Tuning a nanobody against an Anoxybacillus aldolase

The target was the bifunctional 4-hydroxy-2-oxoglutarate aldolase/2-dehydro-3-deoxy-phosphogluconate aldolase from Anoxybacillus.

Target sequence, possibly a single domain: MDLFEFIRSITIVPVIRGATVDNIIPIGLALQQGGIPIMEITMETREALYALEKAVLELEGMVVGAGTVIDSETAQRVIEAEAQFVVSPSFSVDVIQIAKKRKIFSVAGGLTPTEIVAAFQCGADMIKVFPASTFGPKYIQQIKEPLPHIPLMG

Starting nanobody, numbered sequentially rather than by an antibody scheme: QVKLEESGGGSVQAGGSLRLSCAASGHTDGYFLMGWFRQVPGKEREGVARIKKDSGSTWYADSVRDRFTISQDNAKNTVYLQMNSLKLEDTAIYYCTLKKKYSKYNVDNKNVWGQGTQVTVSS

Co-folded model of the target and the binder:
Amino acid sequence: MDLFEFIRSITIVPVIRGATVDNIIPIGLALQQGGIPIMEITMETREALYALEKAVLELEGMVVGAGTVIDSETAQRVIEAEAQFVVSPSFSVDVIQIAKKRKIFSVAGGLTPTEIVAAFQCGADMIKVFPASTFGPKYIQQIKEPLPHIPLMG
Amino acid sequence: QVKLEESGGGSVQAGGSLRLSCAASGHTDGYFLMGWFRQVPGKEREGVARIKKDSGSTWYADSVRDRFTISQDNAKNTVYLQMNSLKLEDTAIYYCTLKKKYSKYNVDNKNVWGQGTQVTVSS
Repeated sequence: MDLFEFIRSITIVPVIRGATVDNIIPIGLALQQGGIPIMEITMETREALYALEKAVLELEGMVVGAGTVIDSETAQRVIEAEAQFVVSPSFSVDVIQIAKKRKIFSVAGGLTPTEIVAAFQCGADMIKVFPASTFGPKYIQQIKEPLPHIPLMG
Repeated sequence: QVKLEESGGGSVQAGGSLRLSCAASGHTDGYFLMGWFRQVPGKEREGVARIKKDSGSTWYADSVRDRFTISQDNAKNTVYLQMNSLKLEDTAIYYCTLKKKYSKYNVDNKNVWGQGTQVTVSS
């Protein structure tokens, strides 16, 4: 099963803020025991990067990705830590291109059709419509109508 | 099927040394990381040392840094763990692991585990 099919098969990707080298393994084990074998660790601190690396290497059967990946330096670091997917809240050509080169699943942020198409054409595997709550689910439906082959998440 | 065979465990006095070996056999294409975990009965497994096959990059747990050295012989698909200055706390079952490189085309992320080798450190 590829990662795209895996993400579509699950209803939730938990976002872990404040991950530490001490707390991430217990959090990951609890998620696995709850039947949620995936998490996104936000890159808000340097310790989150070390927690990400530890989680990827020590949690068997867990799909672990990096969130809040907004620049090329952070993208390079999380991919070197063996992150399995990267999520950015915004469109960044550099982040998408690094992920594409390294064959890492990328979720790029986009709000408008122009941003969404640009991110997809740049190589993003999925586009996160952000901020989604401001415009509601009809906005996503209206965007999908002319762009049915572009994978979106809200 | 990939299989792992550990060897080199045994008993040693504190301050002594042991060298563990782990040989991988079978179809190892797509595996990028070999390493060692250890487990004291009744406790969770903990990582000890890892080496990336392609780059040779290593990682060590803080408790073993500067005392243990991981190395590889890629021609034999084998990794070694040189364990020096052994302490009583190093007593455990040591497991070799082999980890598959993640790809967006295959999310299989289960490790291959060896059967384990006992290391016992006595005073």

All structures and binding effects here were computed, not measured.

The first trial made two substitutions in the binder, T58V and K101R, and the predicted call was that binding went up. Position 58, in CDR2, had no lasting contact with the target before or after. In CDR3, arginine kept the salt bridge that lysine had made with target E82. Its broader charged group may have suited that carboxylate better, but neither substitution was tested alone. Both were kept, making this design the reference, the best so far.

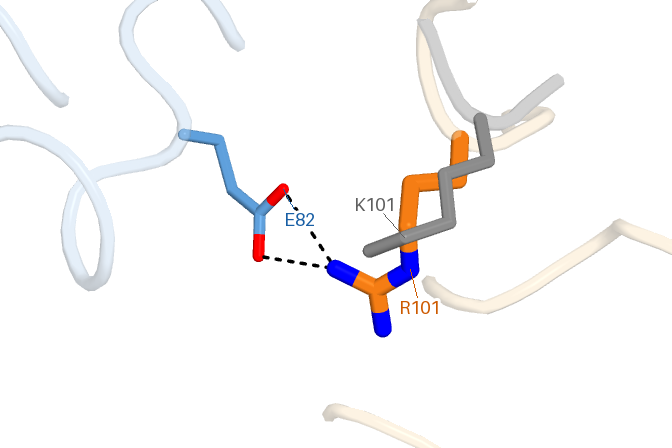
K101R beside target E82, with the old side chain in gray, the new one in orange and the target in blue. Here and below, any dashes link polar atoms that lie close in one sampled model; only those that persist from model to model count as bonds in the text.

Trial 2 paired F32P with N111D, a change predicted to reduce affinity sharply. In the reference, binder F32 in CDR1 rested against target E82, and binder N111 made a backbone hydrogen bond to target E60. The variant could not be placed reliably on the target. Proline may have distorted CDR1, or aspartate may have been repelled by E60.

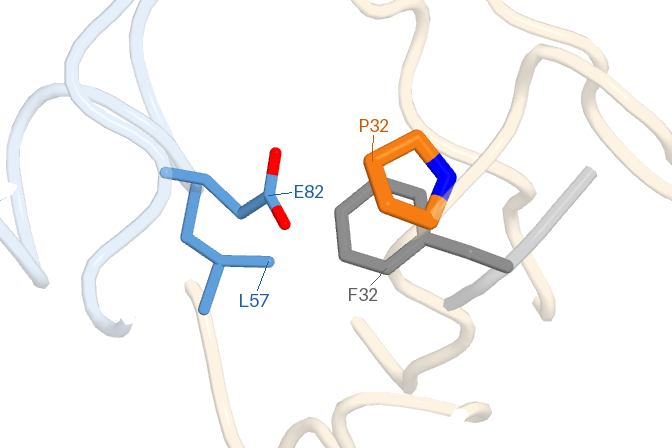
F32P with target L57 and E82.

With L33A in trial 3, the modelled complex appeared less stable than the reference. Leucine had lain against target L57, a natural hydrophobic pairing, whereas alanine hardly reached it. Binder F32 picked up contact with L57, while binder K52 traded its salt bridge with target E82 for one with target E53. That rearrangement apparently fell short of compensating.

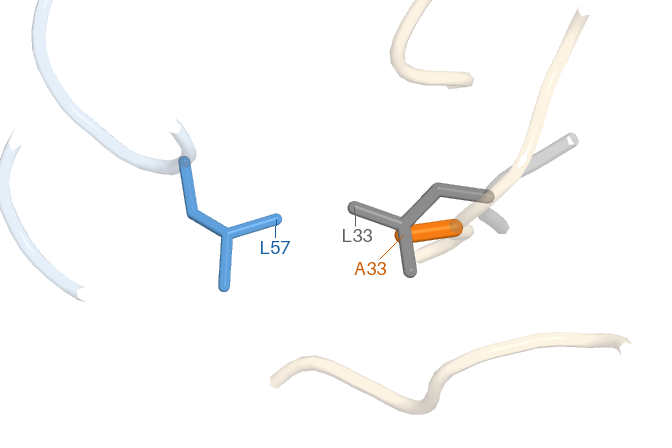
L33A beside target L57.

In trial 4, K53L and S103T were predicted to make a better binder. Binder position 53 had no consistent partner as either residue. Threonine at 103, however, settled against target K103, which serine had not done. Its extra methyl group offered a plausible explanation, although an indirect contribution from K53L remained possible. Both substitutions entered the reference.

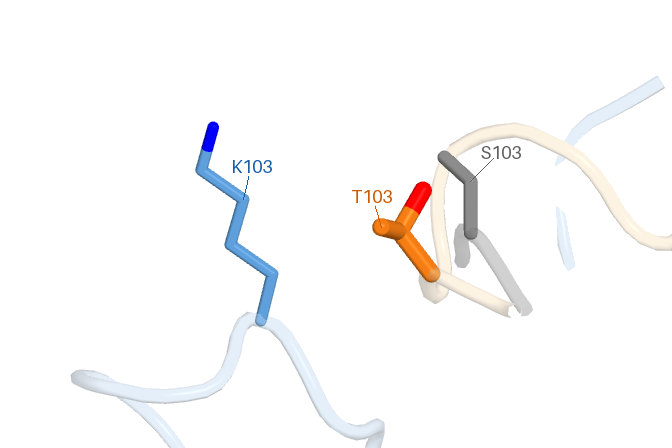
S103T beside target K103.

For F32P with L33G in trial 5, the computed call was a steep drop in binding. The pair removed the side chains that met target E82 and L57, and no dependable binding arrangement emerged. Putting a rigid proline next to a flexible glycine could also have reshaped CDR1.

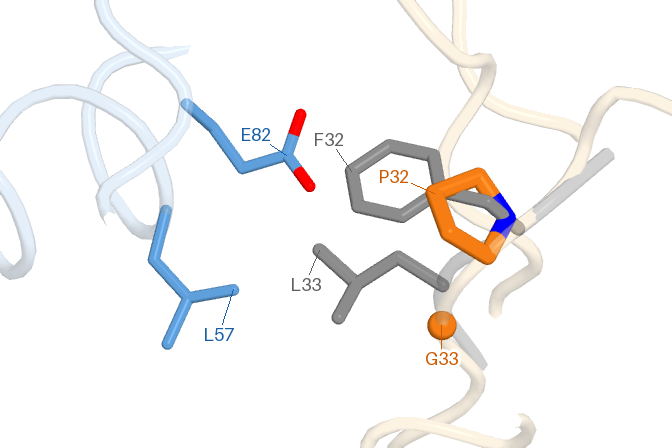
F32P and L33G with target L57 and E82.

Trial 6 combined K99V, T103I and Y105D, and the variant was modelled as strongly affinity-reducing. Binder K99 had donated a hydrogen bond to the backbone of target V56, while binder T103 and Y105 both leaned on target K103. Valine's side chain cannot make that bond, but the new complex was too uncertain to show which substitution did the damage.

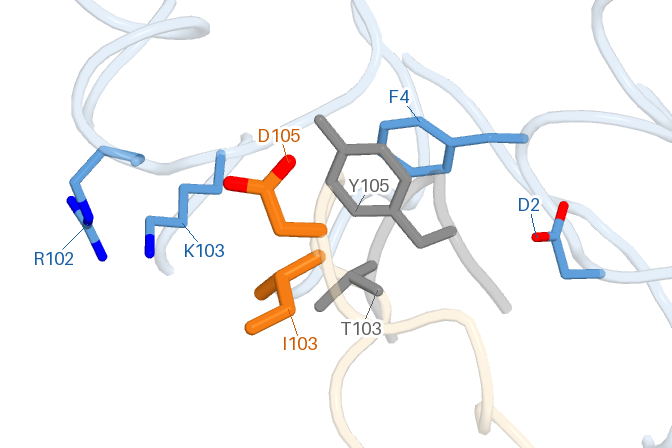
T103I and Y105D with target D2, F4, R102 and K103.

Carrying F32I and R101K in trial 7, the predicted complex looked less stable than the reference. Isoleucine still touched target E82. Lysine at 101 lost the salt bridge to that glutamate while staying near the positively charged target R102, so it seemed to keep a repulsion and give up an attraction. Lysine had made this bridge in the starting design, suggesting that its surroundings mattered too.

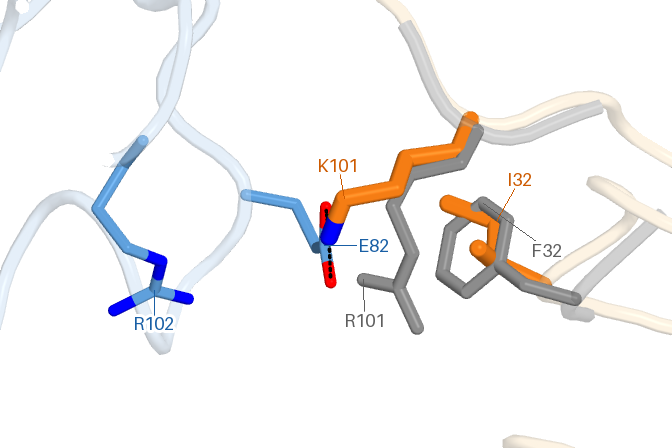
R101K and F32I with target E82 and R102.

In trial 8, K104M and N111K were predicted to leave the binder essentially unchanged. Methionine retained the backbone hydrogen bond with target L3 and contact with target F105, but lost the salt bridge to target D125 and the backbone bond with target K103. Meanwhile, the new lysine at 111 hydrogen-bonded to the backbone of target L57 and E58. Gains and losses may have cancelled, and neither substitution was kept.

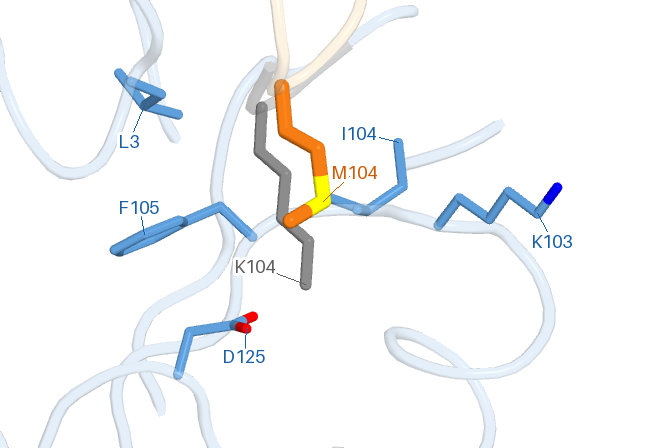
K104M among target L3, K103, I104, F105 and D125.

Trial 9 brought F32R, R101K and Y105L, and predicted binding was far down. Neither position 32 nor position 101 held on to target E82, even though both carried positive charges. Leucine at 105 only grazed target M1 and D2, and both it and binder T103 lacked the earlier contact with target K103. Complementary charge was evidently not enough to secure a salt bridge.

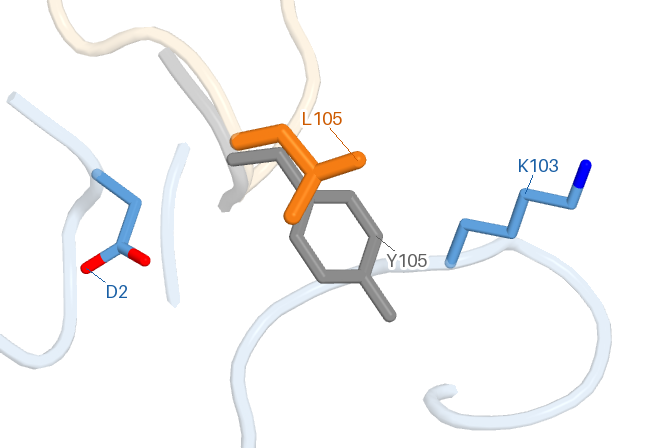
Y105L with target D2 and K103.

Trial 10 tested K99R alone, and it was computed to enhance affinity. Lysine had hydrogen-bonded to the backbone of target V56, and arginine extended that bonding to target L57 and L59. This stretch lies at the end of a helix, where exposed carbonyl oxygens probably suited arginine's wide fan of hydrogen-bond donors. Binder N109 also gained a backbone bond with target G61 while losing its bond to target Q84. K99R joined the reference.

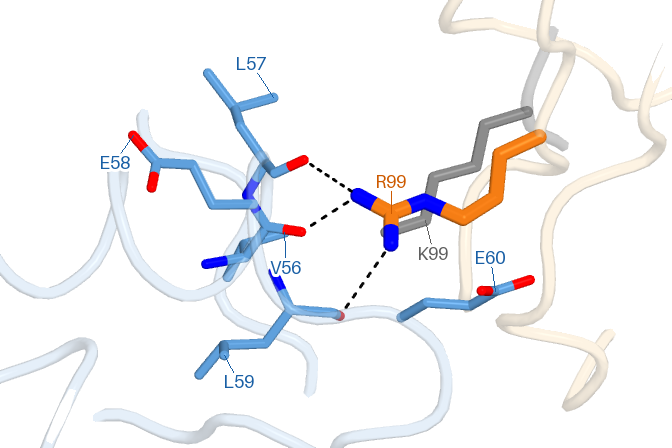
K99R with target V56, L57, E58, L59 and E60.

With T103S and Y105G in trial 11, the modelled complex appeared less stable than the reference. Both smaller residues gave up their contact with target K103, and the backbone of binder K104 switched its hydrogen bond from that lysine to target L3. The result suggested that some bulk around target K103 helped, though glycine could also have loosened CDR3.

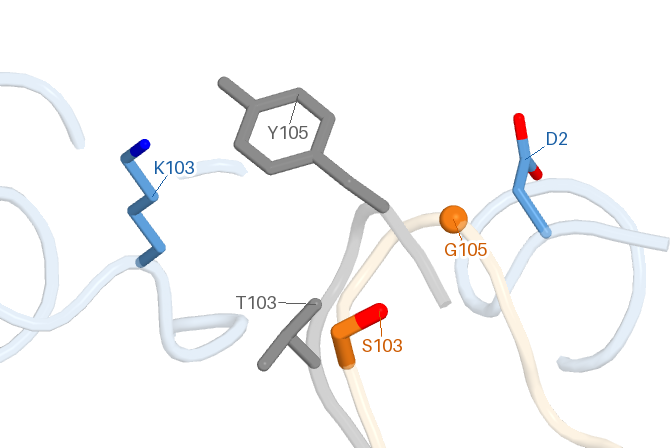
Y105G and T103S with target D2 and K103.

Trial 12 returned to L33A, which against the updated reference was predicted to give a much poorer binder. Again alanine only brushed target L57, and again binder K52 lost its salt bridge to target E82. Binder F32 and R50 gained contact with L57, but R50 lost its hydrogen bond to that residue's backbone. The effects of shortening this side chain thus spread into CDR2.

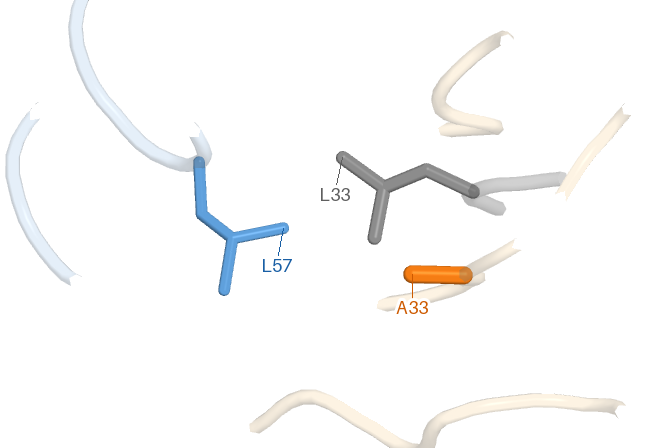
L33A next to target L57.

The prediction for L33I with K110Y in trial 13 was that binding fell sharply. Isoleucine preserved contact with target L57, while position 110 moved from target E60 to G61. Next door, binder N109 lost its hydrogen bonds to the backbone of target G61 and M62. The bulky tyrosine may have disturbed this end of CDR3, although isoleucine's different branching could have contributed.

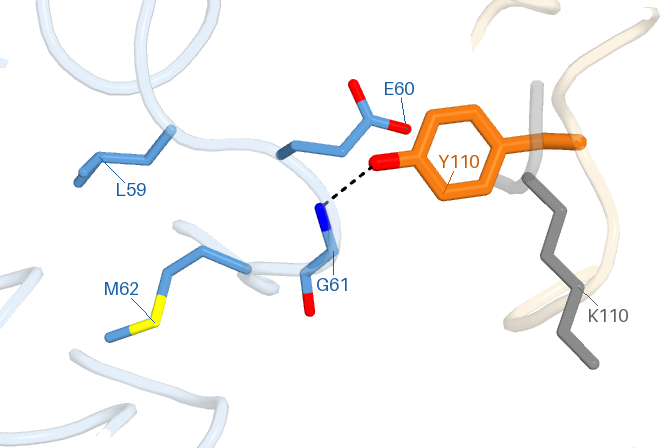
K110Y with target L59, E60, G61 and M62, the old binder overlaid on the new pose.

Trial 14 introduced R99E, Y102V and K104P, together predicted to cause a large loss of affinity. Glutamate could not replace arginine's hydrogen bonds to the target backbone. Valine met target F6 instead of the L3, V63 and Q84 surface that tyrosine had covered. Proline, which has neither a charge nor a backbone NH, still touched target F105 but lost the bonds to target K103 and D125. The binder shifted position, plausibly because several anchors went at once.

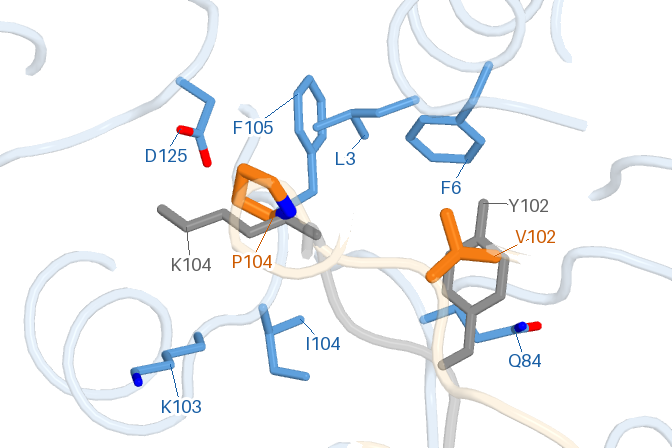
K104P and Y102V with target L3, F6, Q84, K103, I104, F105 and D125.

Carrying F32D and R101H in trial 15, the computed complex appeared less stable than the reference. Both positions disengaged from target E82. Aspartate would tend to repel that glutamate, and histidine, shorter and mostly neutral, was an unlikely substitute for arginine in a salt bridge. Binder L33 also lost touch with target L57.

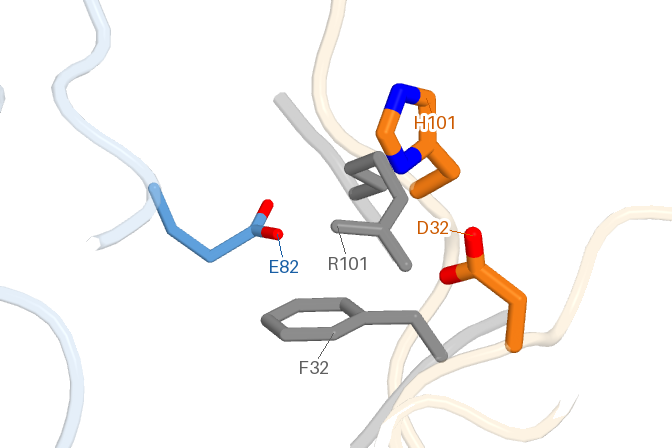
R101H and F32D beside target E82.

In trial 16, L33F, Y102E and N109G were predicted to leave a far poorer binder. Phenylalanine still met target L57, but glutamate at 102 merely skimmed target L3 and Q84 and lost V63. Glycine at 109 gave up the hydrogen bonds to target G61 and M62, and the binder changed position. Placing a charge against a partly hydrophobic patch and loosening the loop were both plausible costs.

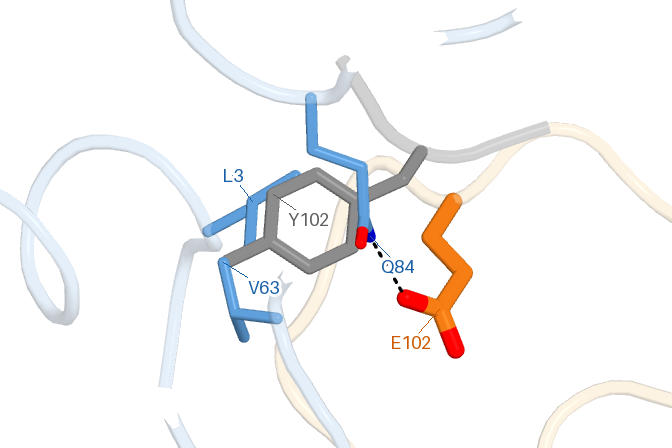
Y102E with target L3, V63 and Q84.

For L33A, D54S and K110E in trial 17, the computed call was that binding went up. Alanine again scarcely reached target L57, position 54 remained without a stable partner, and position 110 lost its contact with target E60. The binder settled differently, with its F32 against target V56 and its R50 touching target L57 and bonding to the backbone of target E58. Since L33A alone had twice been unfavorable, one or both companions probably changed the balance, though their own contacts did not explain how. All three were carried forward.

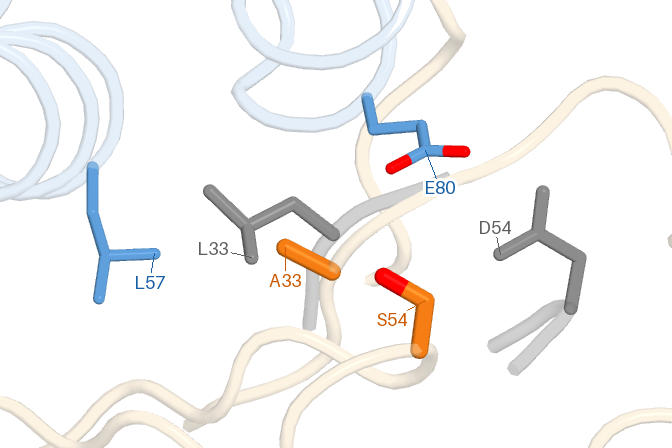
L33A and D54S with target L57 and E80.

Trial 18 tested Y105Q, which was predicted to reduce affinity. In this reference the tyrosine made only glancing contact with target M1, D2 and K103, and glutamine kept just the light touch on M1 and D2. So small a difference in contacts did not readily explain the loss, and tyrosine stayed.

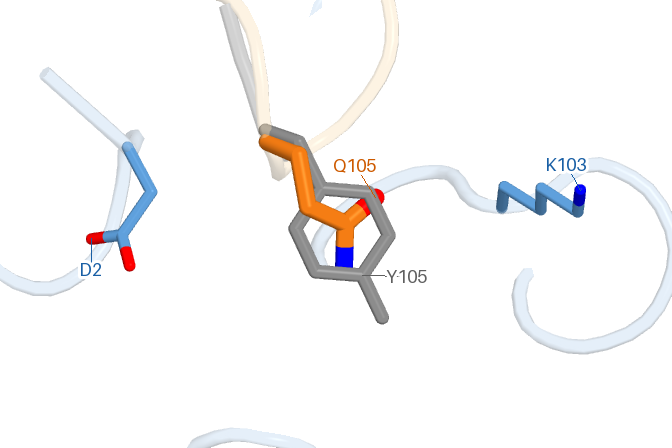
Y105Q with target D2 and K103.

The best design overall came from trial 17. It carried L33A, K53L, D54S, T58V, K99R, K101R, S103T and K110E, had a confidently modelled interface, and was predicted to bind far better than the starting nanobody.

Final sequence: QVKLEESGGGSVQAGGSLRLSCAASGHTDGYFAMGWFRQVPGKEREGVARIKLSSGSVWYADSVRDRFTISQDNAKNTVYLQMNSLKLEDTAIYYCTLRKRYTKYNVDNENVWGQGTQVTVSS

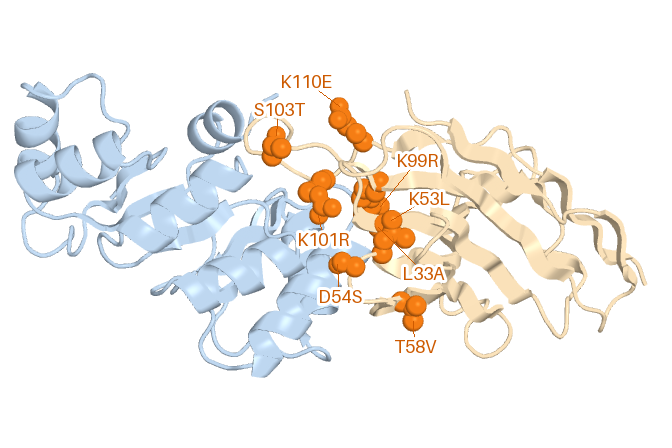
The whole final complex, with the target in pale blue, the binder in pale orange and side chains that differ from the start as orange spheres.

The predictions favored a binder that met this target's acidic residues with well-placed positive charges. In the final model, binder R50 and R99 paired with target E60, binder K52 with target E53, binder R101 with target E82, and binder K104 with target D125. Arginine at 99 had the clearest support, having improved predicted binding on its own. The small hydroxyl side chains of binder S55 and S57 added hydrogen bonds to target E53.

Around those charges, the favored design kept aromatic residues at binder positions 32, 59, 102 and 105, threonine at 103 against target K103, and valine at 107 against the target's N-terminal segment. Backbone hydrogen bonds from binder K104 and V107 fastened CDR3 to that segment, and binder N109 supplied a polar link to target E60.

The predictions argued against replacing binder F32, Y102 or Y105, putting proline or glycine into the contacting loops, or placing acidic side chains at binder positions 32 and 99, though most of that evidence came from combined substitutions. Binder position 33 depended on context: leucine against target L57 was preferred when alanine was tried alone, and alanine was accepted only alongside D54S and K110E, in a shifted pose.